Side-chain edits in a minibinder against a ribosomal-protein-alanine acetyltransferase

The starting design is a minibinder of 94 residues: MSDAGREEIAEAREIAAQIYADVSAAIEAWPVRSRPQRDDQAFLTFLKNSHYERFLLLANAVEGSGDDRALPLLRRYFPQYKQVMADILETLAR

It sits with its second and third helices against the ribosomal-protein-alanine acetyltransferase of Bdellovibrionales, modelled with this sequence: MKSIDLPIVKKTARLILRPLEATDYENWVQAYSSMRPPQNEWDETNWAESELTPKKFKELLKSEKDQRHRDHFYSFGVFLKDDGTLIGQVSLMDISRAVFQNAYVGYRIFNNYWGYGFAQEATRGCIDIAFKKLKLHRVEAGIAPTNKRSIKVAKALKMRKEGLSKRRLLVHKKWQDMEIWALTKEEL

A model of the two together, with the target as the first chain:
């Protein structure tokens, strides 16, 4: 008999963090098709209709399931408790086990929902998942110095800036500097 | 640290660097035709670099300790490094 892994679900004051499921297709299409135009260089560009098909969604779910199984990447949809609307994503990626117990945390709230503290609330919940469910010790965020919104979230989470990695990541054909922000379990 | 311990670290470094180079080349050669594939390429690049940096950090710390008793730290992580890199190659082959 094969057991079915239970999905990780985290509830916060206003949000539910959980993996996307097949029944989320319409919610997913609505979220990605209703974004305002990108508000800055770090914001997501609008998706084409050809990218929002049932087949593409099924492929996404399969990829996310595979990455969770391999312990590489854990993605969580950010859903409003009140009506189930998908408003963003938080993730834990590049899981290093053994003597590290480290992951990188990523966070994005769709631009329609900025200004309500959702990024901070969702990311706190994701960090709780990392420490309590995944048994990690440390989370990191790599943030471009010009990404002021993401830096504000890291500060609000009381993460520590540990340094600057010069020209660390190729983004849009440019080698970007990345600030290293971190939080360990002992600090909560 | 014993001569055998130093040789073990040196061998691990050589293997890790060759694997890193092979995976880097495979990611760069991957024919990216869509936004999901572009996102996957960026993620796989980050995953590769993060684990190589972790390997180097650990190998440097173990070597710098001068103490054979630190070798198990490297031995416990190195299999994950190799498995992650193999998983990346498997993903690219699909």
């Amino acid at each position: 008999m094969k057991s079915i892994d239970l999905p990780i679900v985290k509830k916060t004051a206003r949000l539910i963090l959980r993996p996307l499921e097949a029944t989320d297709y319409e919610n997913w299409v609505q979220a990605y098709s209703s974004m305002r135009p990108p508000q800055n260089e770090w914001d997501e560009t609008n998706w084409a209709e050809s990218e929002l098909t049932p087949k593409k969604f099924k492929e996404l779910l399969k990829s996310e399931k595979d990455q969770r199984h391999r312990d590489h990447f854990y993605s969580f949809g950010v859903f409003l408790k009140d009506d189930g609307t998908l408003i963003g994503q938080v993730s834990l990626m590049d899981i290093s086990r053994a003597v590290f117990q480290n992951a990188y945390v990523g966070y994005r709230i769709f631009n329609n929902y900025w200004g309500y503290g959702f990024a901070q609330e969702a990311t706190r919940g994701c960090i709780d998942i990392a420490f309590k469910k995944l048994k990690l010790h440390r989370v990191e965020a790599g943030i471009a110095p010009t990404n002021k919104r993401s830096i504000k979230v890291a500060k609000a989470l009381k993460m520590r800036k540990e340094g600057l990695s010069k020209r660390r990541l190729l983004v849009h054909k440019k080698w970007q500097d990345m600030e290293i922000w971190a939080l360990t379990k002992e600090e909560l | 640290m014993s001569d055998a311990g130093r040789e073990e670290i040196a061998e691990a470094r050589e293997i890790a660097a060759q694997i890193y180079a092979d995976v880097s080349a495979a990611i760069e050669a991957w024919p990216v035709r869509s936004r999901p594939q572009r996102d996957d390429q960026a993620f796989l690049t980050f995953l590769k670099n993060s684990h190589y940096e972790r390997f180097l950090l650990l190998a440097n710390a173990v070597e710098g300790s001068g103490d054979d008793r630190a070798l198990p730290l490297l031995r416990r992580y190195f299999p994950q490094y190799k498995q992650v890199m193999a998983d990346i190659l498997e993903t690219l082959a699909r």

All structures and binding outcomes here are computed predictions, and none is measured.

On binder helix 2, R35 forms salt bridges with target E44 and E51, while F43, F46 and L47 rest against target H72, F73, M93, D94 and Y104. Binder S50, H51, R54 and L58 follow the target loop that runs from D94 to F100. Helix 3 meets the same loop through L73, Y77 and Q80. Toward the binder's end, D87 and E90 pair with target R70, and R94 pairs with target D66.

Each mutant is compared with the baseline, meaning the best design so far.

1. Does H51I affect how the binder binds the target? Result: It seems to, as predicted binding weakens sharply. In the baseline, H51 on binder helix 2 hydrogen-bonds to the backbone of target I95 and lies against target S96. The mutant has no reliable placement on the target. An isoleucine side chain cannot form that hydrogen bond, so it may leave a polar backbone group covered but without a partner.

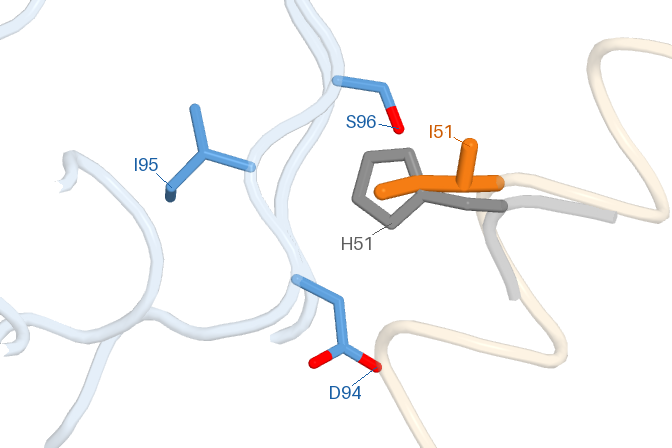
H51I on the baseline's pose beside target D94, I95 and S96, with the old side chain gray, the new one orange and target residues blue. Only one of the repeated predictions is pictured each time, with dashes for its possible hydrogen bonds; a bond that most other predictions lack is treated as absent in the text.

2. Would you expect Q80E to help this binder engage the target? Result: No, it is predicted to hinder engagement greatly. Q80, on binder helix 3, hydrogen-bonds to the backbone of target I95 and R97. With glutamate there, the model finds no convincing arrangement of the two proteins. Glutamate keeps the shape of glutamine but trades a hydrogen-bond donor for a negative charge, which may be costly in the starting design.

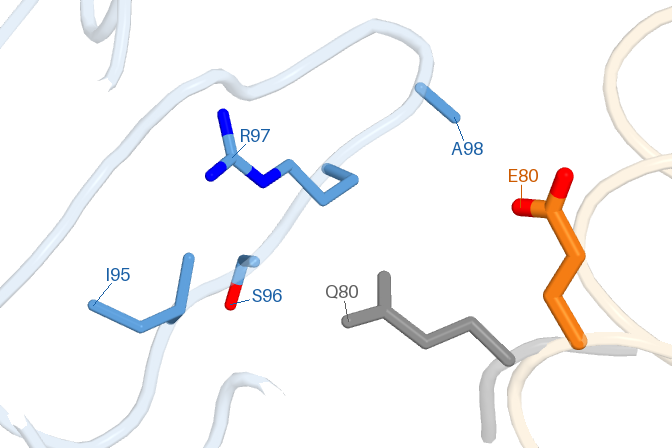
Q80E on the baseline's pose, with target I95, S96, R97 and A98.

3. Suppose R94Q were introduced into the binder. What would happen to its binding? Result: It is predicted to weaken a great deal. R94, the binder's last residue, forms a salt bridge with target D66 but also lies near the like charge of target R70. Neutral glutamine gives up both the attraction and the repulsion. The lost salt bridge may matter more here, though the mutant's placement is too uncertain to confirm this.

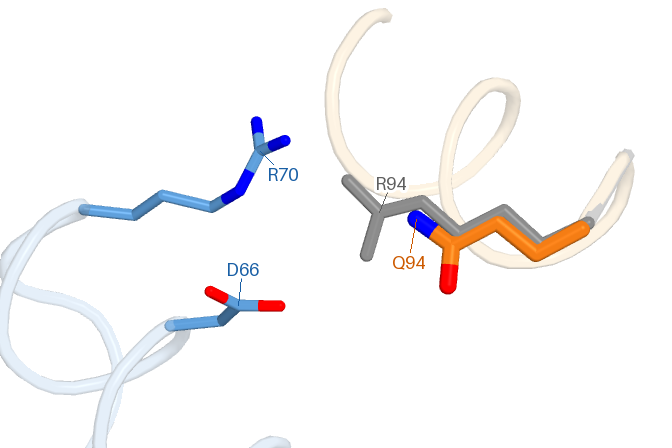
R94Q on the baseline's pose, near target D66 and R70.

4. Can you tell whether S50M affects binding? Result: It appears to, with a large predicted loss. S50, on binder helix 2, sits against target D94 and hydrogen-bonds to it. Methionine is longer and has no hydroxyl, so it probably makes a poor neighbour for this acidic residue. The mutant does not dock in any dependable way.

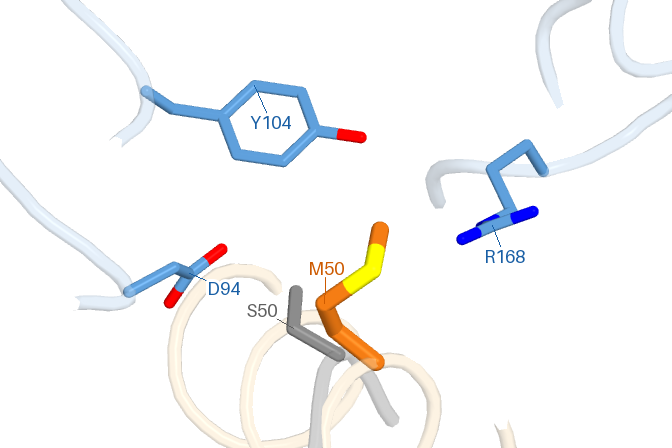
S50M with target D94, Y104 and R168.

5. Would you expect Q80R to help engagement? Result: No, modelled engagement is far poorer. Binder Q80 fits against target S96 and R97 while bonding to the loop's backbone, whereas the arginine mutant has no trustworthy pose. A longer, positive side chain may be hard to accommodate beside target R97. The starting design remains the baseline.

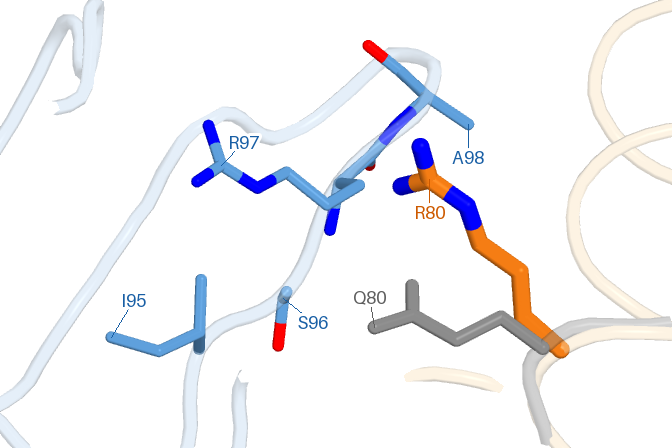
Q80R on the baseline's pose, beside target residues I95 to A98.

6. Suppose F46S, Q80E and R94Q were introduced together. What would happen to binding? Result: It is predicted to improve. On binder helix 2, F46 lies against target M93, D94 and Y104, and S46 replaces that packing with a hydrogen bond to D94. Binder E80 touches target R97 and bonds to its backbone, without glutamine's bond to target I95. Binder Q94 only brushes target K62, D66 and R70. Elsewhere, binder R35 loses its contact with target E51. Q80E and R94Q are each very damaging alone, so the effects do not simply add. The smaller residue at binder position 46 may let the helices settle differently, but F46S is not tested alone and the gain belongs to the combination. All three edits enter the baseline.

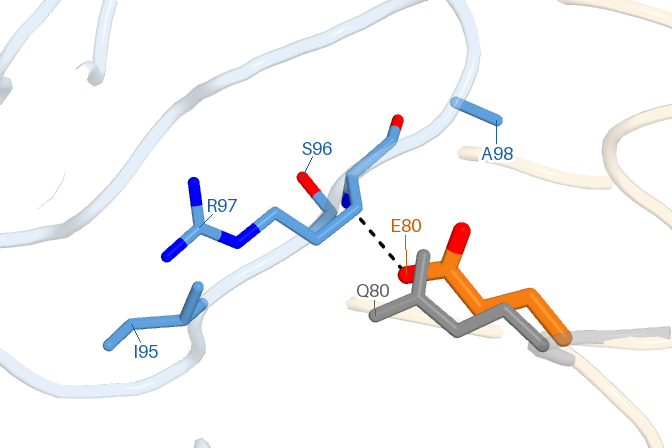
Q80E, one of this mutant's three edits, with target I95, S96, R97 and A98.

7. Does S46H affect how the binder binds? Result: It seems to, as predicted binding weakens. Histidine keeps the hydrogen bond that binder S46 makes to target D94 and adds packing against that residue, so the contacts alone do not explain the decline. This position may simply prefer a small side chain. S46 stays.

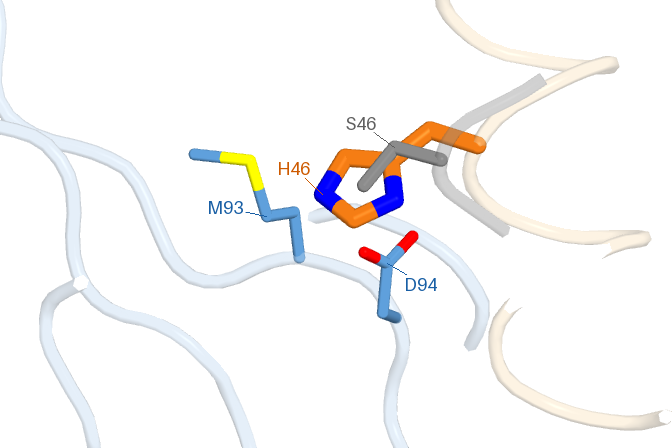
S46H with target M93 and D94.

8. Would you expect R76A to help this binder engage the target? Result: No, the prediction is much worse. R76, on binder helix 3, only grazes target A98 and V99, yet the alanine mutant cannot be placed with confidence. Such slight contacts do not account for so large a loss.

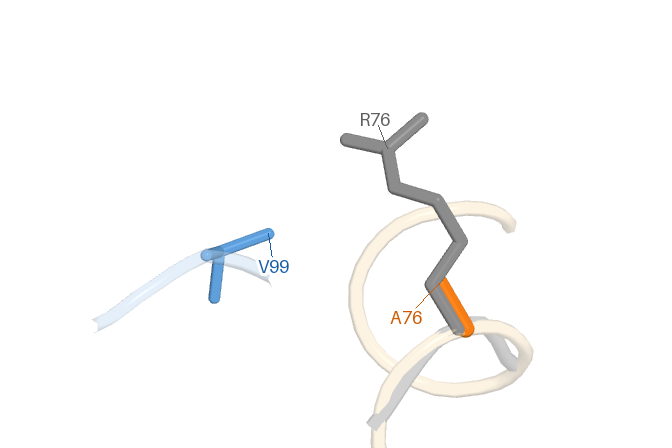
R76A on the baseline's pose, near target V99.

9. Suppose R76E were introduced instead. What would happen to binding? Result: Little change is predicted. Binder E76 rests against target A98, and binder L73 gains contact with target V99, with no clear net benefit. Since reversing the charge is tolerated, a positive charge seems unnecessary here. The baseline keeps R76.

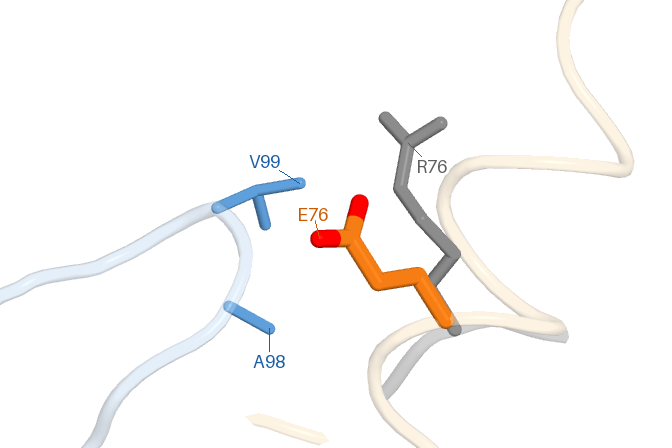
R76E with target A98 and V99.

10. Can you tell whether T91D affects binding? Result: It appears to, and computed binding falls steeply. T91, on binder helix 3, makes only glancing contact with target D66, Q67 and R70. The mutant's position on the target is uncertain. Aspartate would add a negative charge near target D66 and the binder's own D87 and E90, so repulsion is a plausible cause.

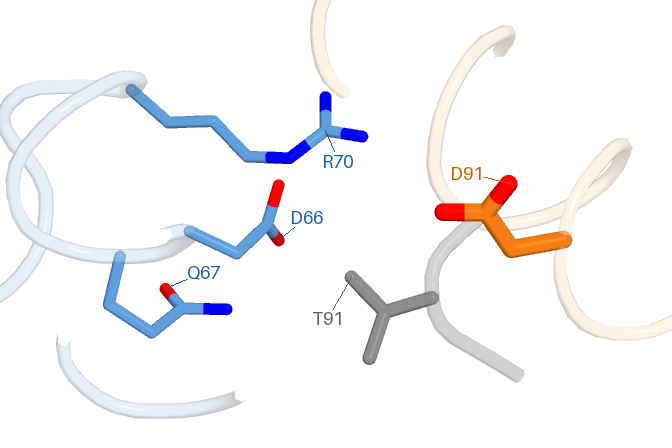
T91D on the baseline's pose, with target D66, Q67 and R70.

11. Would you expect F43Q to help engagement? Result: Yes, it is predicted to help. In the baseline, F43 on binder helix 2 touches target Q67 and F73, and Q43 keeps only the F73 contact. Elsewhere, binder S34 now meets target K56, and binder R35 regains its packing and salt bridge with target E51. A flexible, polar side chain in place of the ring may let the start of helix 2 sit better. F43Q is carried forward.

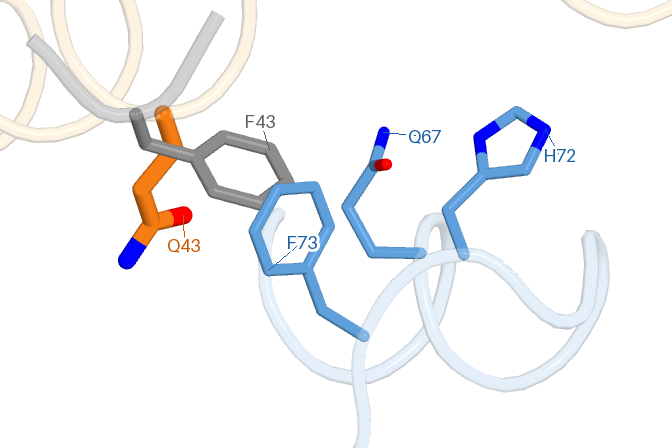
F43Q with target Q67, H72 and F73.

12. Suppose R76A were introduced into this baseline, which carries Q43. What would happen to binding? Result: The prediction shows little change. Binder R76 skims target A98 and V99, while A76 skims only A98. The same edit is very harmful in mutant 8, and the two backgrounds differ only by F43Q. Perhaps the improved interface is more tolerant, although the local contacts do not show why. R76 is retained.

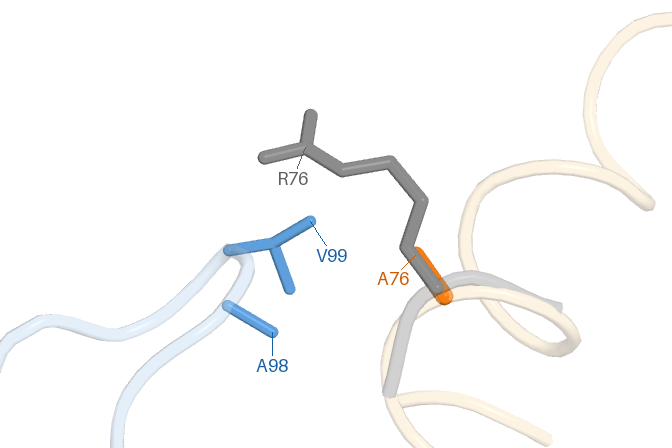
R76A with target A98 and V99.

13. Does P36E affect how the binder binds the target? Result: It seems to, as predicted binding weakens severely. P36, near the start of binder helix 2, leans on target K56. Glutamate finds no lasting partner, even though it could in principle pair with that lysine. The binder shifts: its S34 leaves target K56, its R35 stops packing against target E51, and its D40 loses a hydrogen bond to target S63. A carboxylate may be poorly suited to a patch that includes the target's nonpolar W47 and L60 and acidic E59.

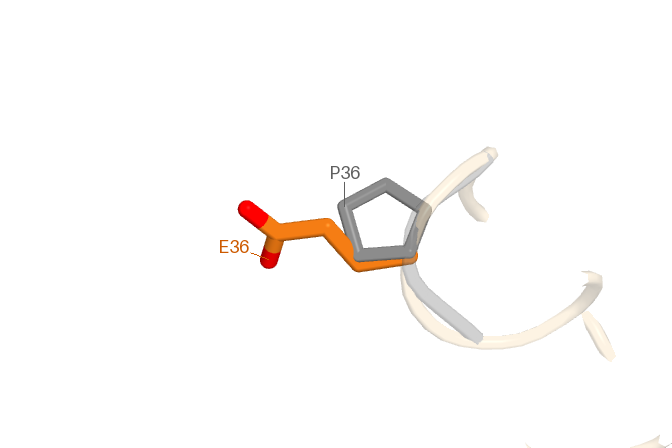
P36E, with the earlier binder laid onto the mutant's pose.

14. Would you expect D87L to help engagement? Result: No, it is expected to hinder it badly. D87, on binder helix 3, forms a salt bridge with target R70 and a hydrogen bond with target H72, and lies against both. Leucine is of similar size but can make neither polar interaction, which probably explains why no reliable complex emerges.

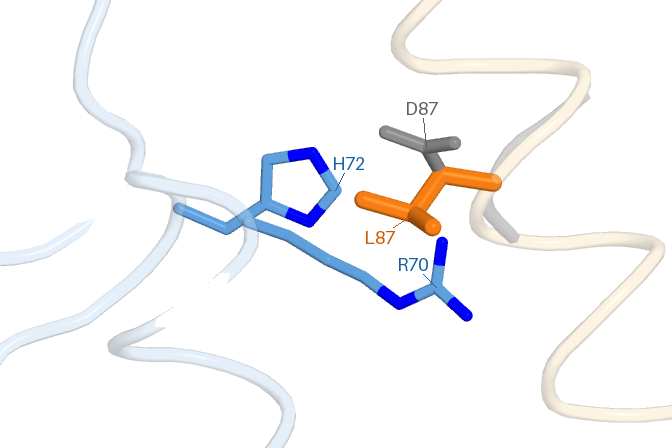
D87L on the baseline's pose, with target R70 and H72.

15. Suppose E80R were introduced. What would happen to binding? Result: It is predicted to become far weaker. In this baseline, binder E80 hydrogen-bonds to the backbone of target R97 and A98 and rests against R97. As in mutant 5, arginine leaves the pose in doubt. Its failure in both backgrounds suggests that its length, its charge or both are unsuited to this loop.

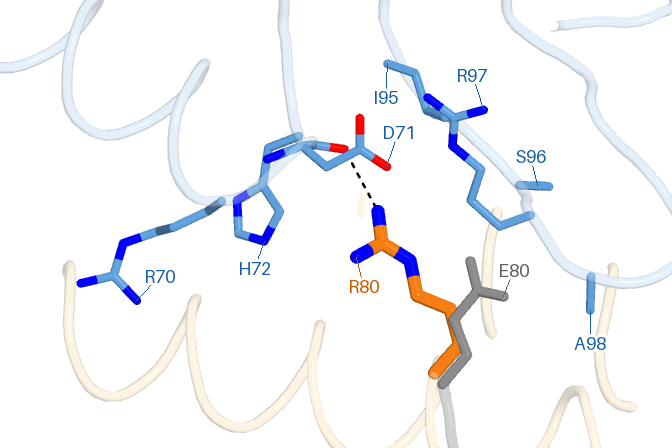
E80R with target residues R70 to H72 and I95 to A98.

16. Can you tell whether P36V affects binding? Result: It appears to, as predicted binding improves. Where binder P36 touches target K56, V36 nestles against target W47 and L60. Binder R35 also trades its salt bridge with target E51 for a hydrogen bond from its own backbone to that residue. Together with the poor showing of glutamate here, this suggests that the patch favors a compact nonpolar side chain. P36V joins the baseline.

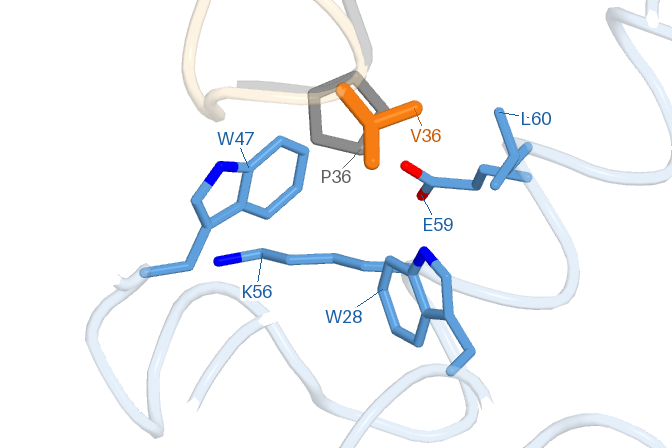
P36V with target W28, W47, K56, E59 and L60.

The best design overall is mutant 16, which carries P36V, F43Q, F46S, Q80E and R94Q. It is predicted to bind far better than the starting design, and its interface is modelled with confidence.

Its sequence is: MSDAGREEIAEAREIAAQIYADVSAAIEAWPVRSRVQRDDQAQLTSLKNSHYERFLLLANAVEGSGDDRALPLLRRYFPEYKQVMADILETLAQ

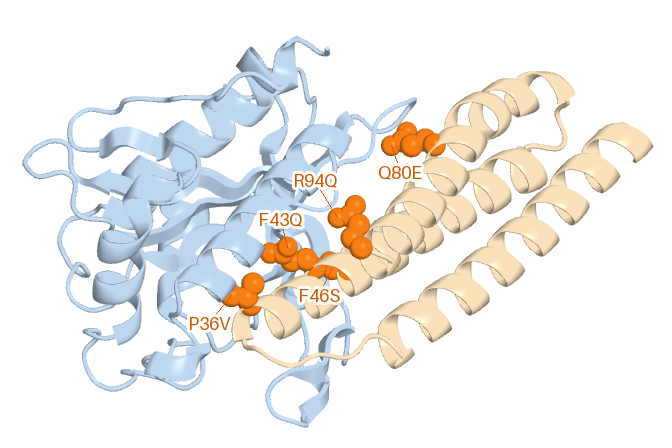
The final complex, with the target pale blue, the binder pale orange and the side chains that differ from the start as orange spheres.

What does this target want from a binder? Along the target loop from D94 to F100, the predictions favor well-fitted hydrogen-bonding side chains. Small serines at binder positions 46 and 50 meet target D94, histidine at 51 meets the backbone of target I95, and glutamate at 80 meets the backbone of target R97 and A98. Binder E80 and Q94, the latter now bonded to target K62, are favored as a set with S46, although neither is favored alone.

On either side of that loop, the predictions favor aspartate at binder position 87 for target R70 and H72, valine at 36 for target W47 and L60, and glutamine over phenylalanine at 43 beside target F73. The final model also has binder R54, L58 and Y77 covering target F100, and salt bridges from binder R35, E53 and E90 to target E44, R168 and R70 respectively, though no mutant tests these.

The predictions argue against nonpolar replacements at binder positions 50, 51 and 87, histidine at 46, arginine at 80, and acidic residues at 36 or 91. They also favor judging each edit in the design that will carry it, since the same change can be costly in one background and tolerated in another.